A leucine on a loop is the landmark of this site on a cysteine desulfurase from Aerococcaceae: several side chains of the starting design, a helical minibinder of 87 residues, gather around it.

The target sequence is MAFVEQAKLAGFDRVFKVSPNCKPYTLRDNGFVETKGGNYLYKRELKSTHRSGLVLKVTVDHEIEVLKISLVTSNGLQTVNVNNLANNEMVKEKINFIFDGFIDRNVLVEL

The starting binder is SLEGFSEAELIGIFGNFSADQLEAQADQVYQQAQKGPSDSARRQARALRKVSERMFKAAKKAKDYVAAAFYEEEVDYNDALLKLLNQ

The two are predicted to dock like this:
């Protein structure tokens, strides 16, 4: 998956960019960790109705200009579109709650 | 077919791959892994991990952070493949 200036998670209509007020401390305060490659990674395990969890991933590049957003299986091997999941309302609500928090705390802006 | 190649030979082959080719090959190994245990798939995942690690180190040294993120994800993907294949 490539870095983009405007990211949309598959299965959602919301579009985001990195907030112009986002700094390295903003990312750390919001649960991002610096990767070995010098970028910033947020990973959040989400409970689902299946026994295997899903993981929301958000990556912000070193320059804090571009991002990637994906939902993956717990082992990281398969990208998931939330609309392909049965009983997906709780997962969608949790993901939207996380996005709203990122907006409120100057990680992302919604377009 | 890559079933007859050693890990060392696969590293040589994959070392000539583009980023897109490395990603596509890892996807093919994943499809093989879903069909059951495979020594060939395991050798391929180890070779892909090694080549991706080399490319990651080179990208990091060059301060190509976008490429570094790509190759770091390929390393992690092939690590996960090996965990799957070793079960």

That leucine is the target's Leu77. Every structure and every shift in binding described here comes from computation, not experiment. Each variant is made by editing the current lead, meaning the best binder so far, which at first is the starting design.

Is binding predicted to be stronger, weaker or unchanged with glutamate 72 to glutamine and alanine 80 to glycine? On the binder's fourth helix, Glu72 hydrogen-bonds to the backbone of target Lys36 and Gly37, and Ala80 rests against target Leu77.

Much weaker, and the variant has no reliable placement. Glutamine lacks the charge that suits backbone NH groups, while glycine removes a methyl group and loosens helices. Either could be responsible.

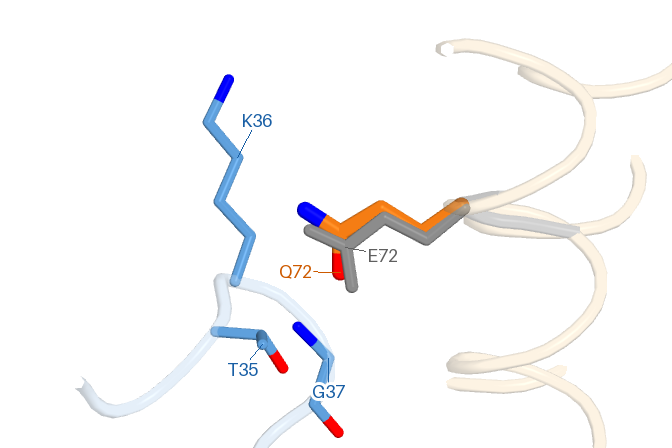
Glutamate 72 to glutamine, overlaid on the lead's pose near target Thr35, Lys36 and Gly37, with the old side chain gray, the new one orange and target residues blue. In every panel, a dashed line is a polar contact in that particular model; the discussion ignores those that don't recur across predictions.

Are tyrosine 30 to leucine and tyrosine 65 to serine likely to strengthen binding? Tyr30, on the second helix, touches target Leu77 and hydrogen-bonds to Gln78. Tyr65, on the fourth, lies against target His62 and makes a backbone hydrogen bond to Asn39.

No, they are predicted to weaken it greatly. No clear binding arrangement emerges, perhaps because neither replacement offers the broad face of an aromatic ring.

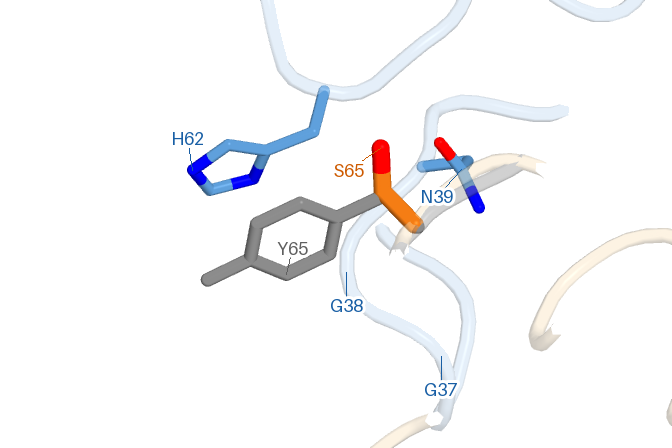
Tyrosine 65 to serine, overlaid on the lead's pose near target Asn39 and His62.

Are lysine 60 to aspartate and tyrosine 65 to leucine likely to harm binding? Lys60, on the third helix, lies along target Lys36 and Gly37 and hydrogen-bonds to the former's backbone, while Tyr65 meets target His62 and Asn39.

Yes, severe harm is predicted, and the new contacts are uncertain. Aspartate cannot donate lysine's hydrogen bond and leucine cannot stack like a ring, so both may contribute.

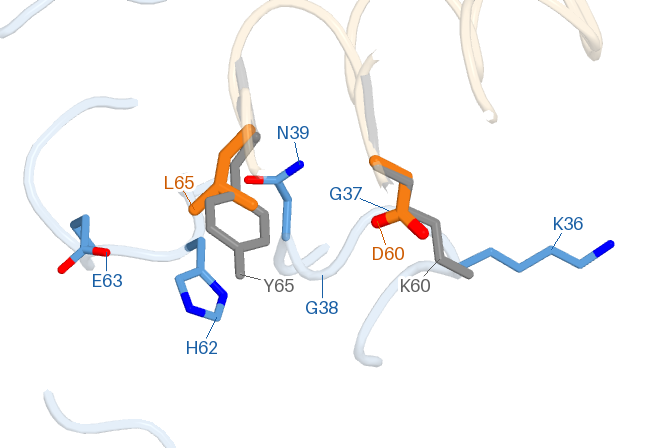
Lysine 60 to aspartate and tyrosine 65 to leucine, overlaid on the lead's pose near target Lys36, Gly37 and His62.

Where do glutamate 73 to asparagine and tyrosine 77 to arginine belong: stronger binder, weaker binder or no change? On the fourth helix, Glu73 forms a salt bridge with target Lys68, and Tyr77 covers target Leu77.

A far weaker binder is predicted, with no dependable fit. The pair removes a charge partner for the lysine and puts a charge beside the leucine, both plausible costs.

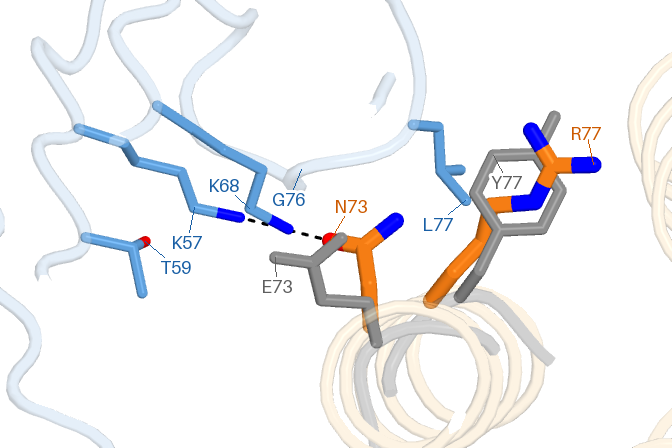
Glutamate 73 to asparagine and tyrosine 77 to arginine, with target Lys68 and Leu77.

Should lysine 57 to glutamate with tyrosine 65 to histidine strengthen binding? The binder's Lys57, on the third helix, has no lasting target contact, whereas Tyr65 touches target His62 and Asn39.

No, modelled binding weakens, and the binder's position becomes uncertain. Histidine's smaller ring is the more obvious suspect, but this pair cannot separate it from the charge reversal.

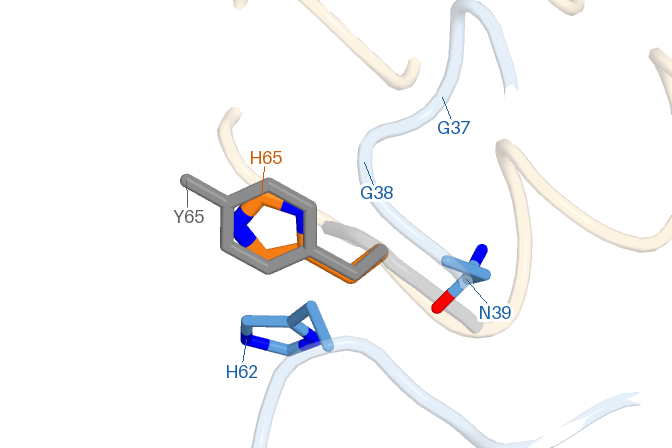
Tyrosine 65 to histidine, with target Asn39 and His62.

Is alanine 68 to serine likely to be harmful? Ala68, on the fourth helix, only grazes target Gly37.

Yes, it is predicted to hurt binding, leaving no trustworthy view of the contacts. One possibility is that the added hydroxyl gives up water without securing a partner in this design.

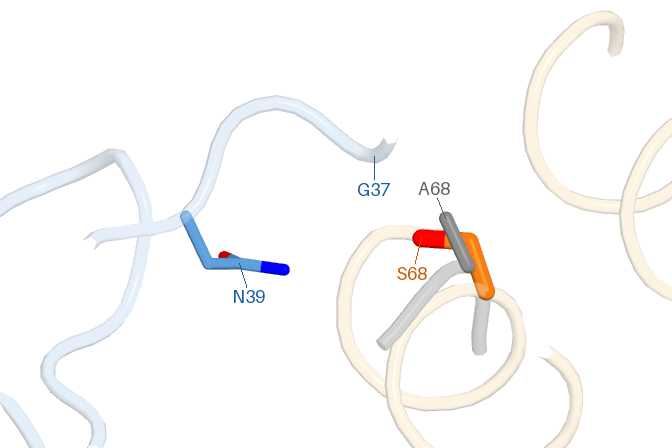
Alanine 68 to serine, with target Gly37 and Asn39.

Does tyrosine 65 to histidine, by itself, make a stronger binder, a weaker one or no difference? It replaces the ring lying against target His62.

A weaker one, by prediction, again without a settled placement. This edit alone could therefore explain its earlier result in a pair. A smaller, more polar ring may cover His62 less well.

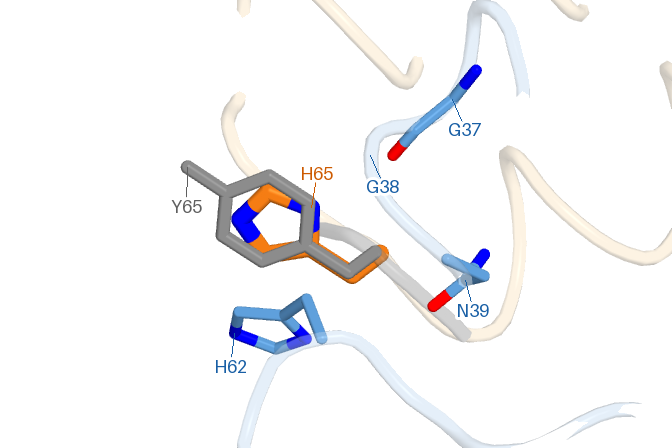
Tyrosine 65 to histidine, with target Gly37, Gly38, Asn39 and His62.

Are tyrosine 30 to serine and tyrosine 65 to leucine likely to tighten binding? The first tyrosine touches target Leu77 and Gln78, the second target His62 and Asn39.

No, computed binding falls sharply, and no convincing complex forms. Losing both rings seems costly whichever position takes the leucine and whichever the serine, though their shares remain unknown.

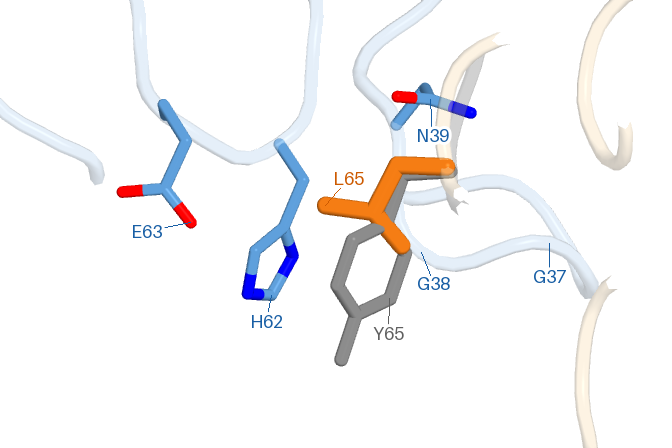
Tyrosine 65 to leucine, overlaid on the lead's pose near target Asn39 and His62.

Would tyrosine 30 to methionine with glutamate 73 to arginine damage binding? Tyr30 meets target Leu77 and Gln78, and Glu73 pairs with target Lys68.

Yes, heavy damage is expected, and the binder cannot be placed with confidence. Arginine probably repels Lys68, while methionine stays greasy but lacks tyrosine's hydrogen-bonding hydroxyl.

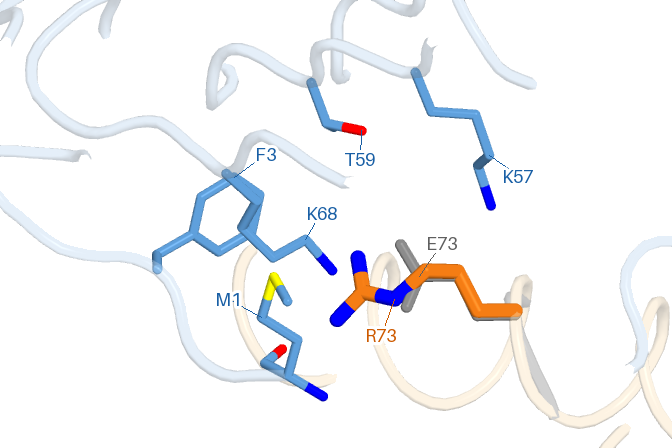
Glutamate 73 to arginine, overlaid on the lead's pose near target Phe3 and Lys68.

Stronger, weaker or unchanged: which describes alanine 69 to threonine with leucine 84 to serine? On the fourth helix, Ala69 nestles against target Phe3 and Leu84 against target Leu77.

Far weaker in the prediction, with the interface unresolved. Branched threonine may crowd Phe3 and suits a helix less well, and serine would take hydrophobic cover away from Leu77.

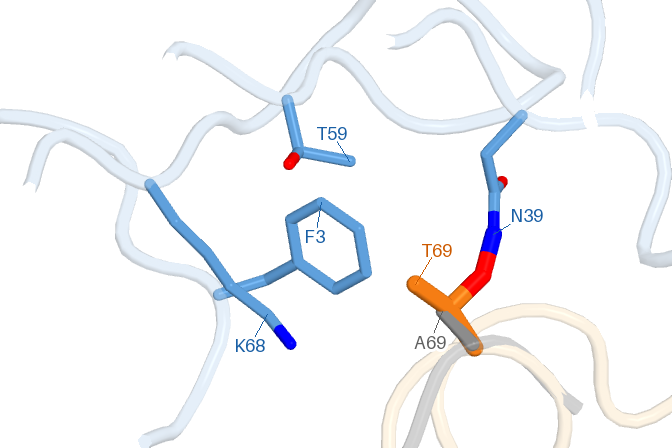
Alanine 69 to threonine, with target Phe3, Asn39, Thr59 and Lys68.

Are isoleucine 13 to valine and aspartate 64 to asparagine likely to strengthen binding? Ile13 is on the first helix and Asp64 in the loop before the fourth, and neither keeps contact with the target.

Yes, predicted binding improves, and this variant becomes the current lead. Neither new residue holds on to the target, so the contacts do not explain the gain.

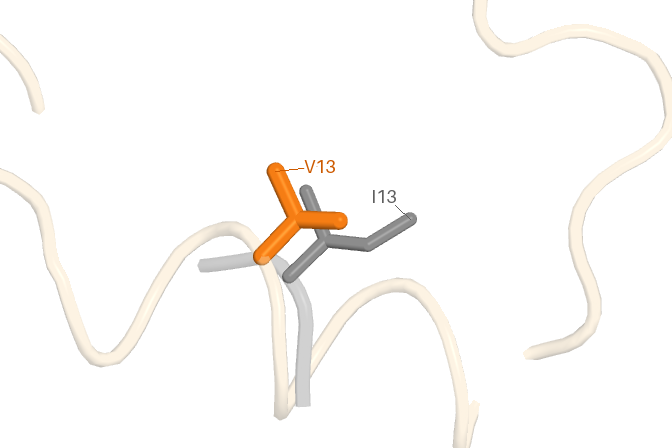
Isoleucine 13 to valine, with no target residue near enough to show.

Is alanine 68 to serine likely to harm binding in this new lead? Ala68 still just brushes target Gly37.

Yes, and the predicted loss is now large, so the edit is dropped. No reliable arrangement appears, suggesting that Val13 and Asn64 are not enough to accommodate the hydroxyl.

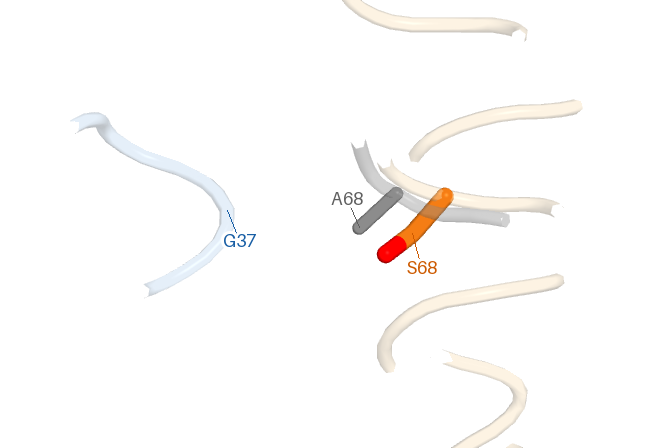
Alanine 68 to serine, with target Gly37.

Which bin takes valine 66 to arginine together with alanine 68 to serine: stronger, weaker or no change? The binder's Val66, on the fourth helix, touches target Phe3, and Ala68 skims target Gly37.

Much stronger, by prediction, and both edits join the current lead. Arg66 lies against the target's Phe3, Asp61 and Val66 and forms salt bridges with its Asp61 and Glu65. Ser68 hydrogen-bonds to the backbone of target Gly37.

Only the arginine distinguishes this variant from the previous one, so it accounts for the turnaround. Its long stem appears to preserve the hydrophobic contact while its charged tip reaches an acidic patch, perhaps steadying the helix enough for serine to find a partner. Whether serine then adds anything over alanine is untested.

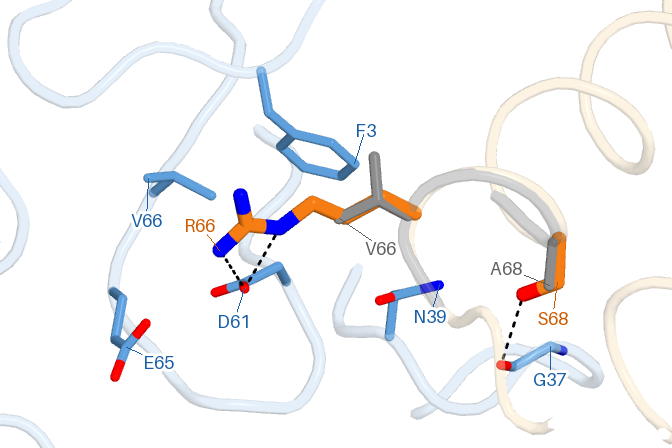
Valine 66 to arginine and alanine 68 to serine, with target Phe3, Gly37, Asp61 and Glu65.

Is serine 68 to histidine likely to strengthen binding? Ser68 hydrogen-bonds to the target backbone at Gly37.

No, it is expected to weaken binding greatly, and no clear fit survives. A position this close to the target's backbone probably has too little room for a ring.

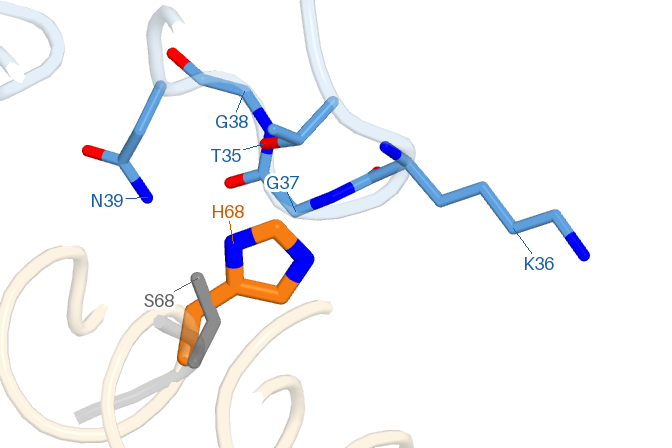
Serine 68 to histidine, overlaid on the lead's pose near target Thr35 through Asn39.

Are glycine 15 to glutamate and tyrosine 65 to histidine likely to be harmful? Gly15, on the first helix, has no regular target partner, while Tyr65 meets target His62 and Asn39.

Yes, very harmful in the model. His65 keeps both contacts and adds a hydrogen bond to the backbone of target Gly37, but binder Glu72 loses one that the current lead makes to target Thr35. That loss, the smaller ring or Glu15 could be the cause. An added hydrogen bond does not guarantee a gain.

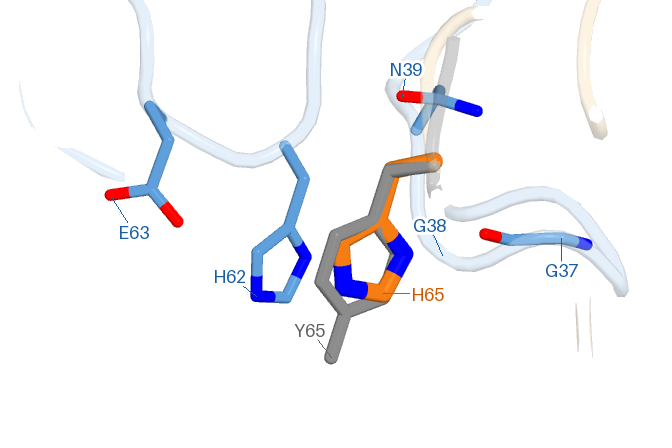
Tyrosine 65 to histidine, with target Gly37, Asn39 and His62.

Does phenylalanine 5 to lysine count as stronger, weaker or unchanged? Phe5 sits in a loop near the binder's beginning, without persistent target contact.

Stronger in predicted binding, so Lys5 enters the current lead. It has no steady target partner either, leaving the gain unexplained by contacts. Lysine may simply suit a water-facing loop better.

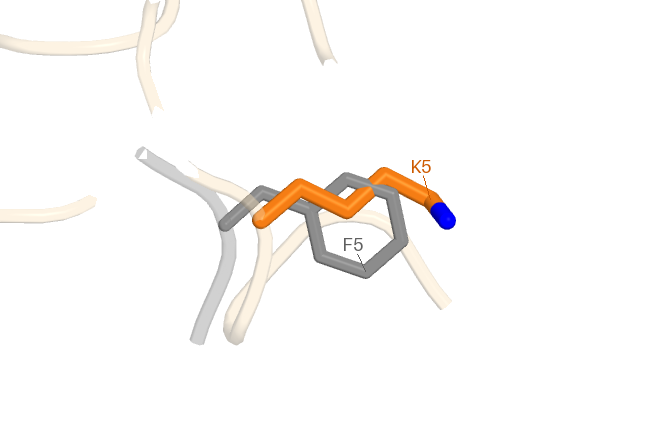
Phenylalanine 5 to lysine, with no target residue near enough to show.

Would tyrosine 65 to leucine with glutamate 72 to alanine improve binding? Tyr65 touches target His62 and Asn39, and Glu72 hydrogen-bonds to target Thr35 and the backbone of Lys36 and Gly37.

No, a steep decline is computed, with no credible placement. Alanine's side chain can make none of those bonds, which probably compounds the loss of the ring.

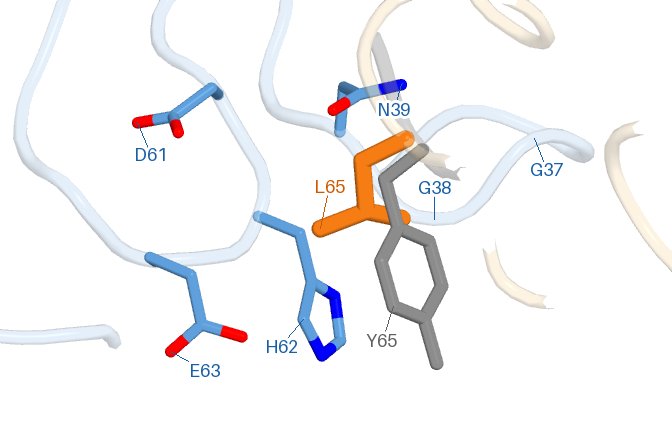
Tyrosine 65 to leucine, overlaid on the lead's pose near target Asn39, Asp61 and His62.

Are arginine 66 to tryptophan and tyrosine 77 to glutamate likely to hurt binding? Arg66 touches the target's Phe3 and Val66 and pairs with its Asp61 and Glu65, while Tyr77 leans on target Leu77.

Yes, the predicted harm is large, and the contacts become uncertain. Tryptophan cannot form salt bridges, and glutamate is a poor neighbour for leucine, so both edits are suspects.

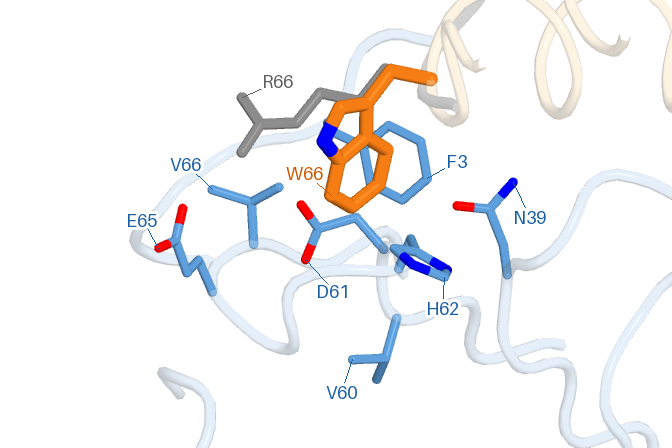
Arginine 66 to tryptophan, overlaid on the lead's pose near target Phe3, Asp61 and Glu65.

Which design comes out best overall?

It is the lead carrying phenylalanine 5 to lysine, isoleucine 13 to valine, aspartate 64 to asparagine, valine 66 to arginine and alanine 68 to serine. It is predicted to bind far better than the start, with a confidently modelled interface.

Its sequence is SLEGKSEAELIGVFGNFSADQLEAQADQVYQQAQKGPSDSARRQARALRKVSERMFKAAKKAKNYRASAFYEEEVDYNDALLKLLNQ

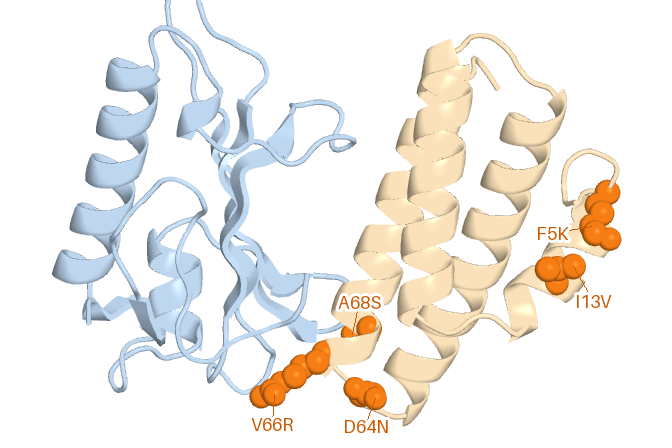
The whole final complex, with the target pale blue, the binder pale orange and side chains that differ from the start as orange spheres.

What does this target want from a binder?

The predictions favor an interface carried mainly by the fourth helix, with matched charges: Arg66 facing target Asp61 and Glu65, and Glu73 facing target Lys68. They also favor Tyr65 against target His62 and a small Ala69 against target Phe3.

Around target Leu77, the preferred design keeps a hydrophobic cradle of binder Tyr30, Tyr77, Ala80, Leu81 and Leu84, with Tyr30 also hydrogen-bonding to target Gln78. The target's turn from Thr35 to Gly37 takes hydrogen bonds from binder Lys60, Ser68 and Glu72, and cover from binder Phe56.

The clearest things to avoid in the binder are histidine at 65 or 68, and serine at 68 without Arg66. The predictions also disfavor shrinking or charging the cradle and removing the charged side chains that hold the target, although that evidence comes from paired edits.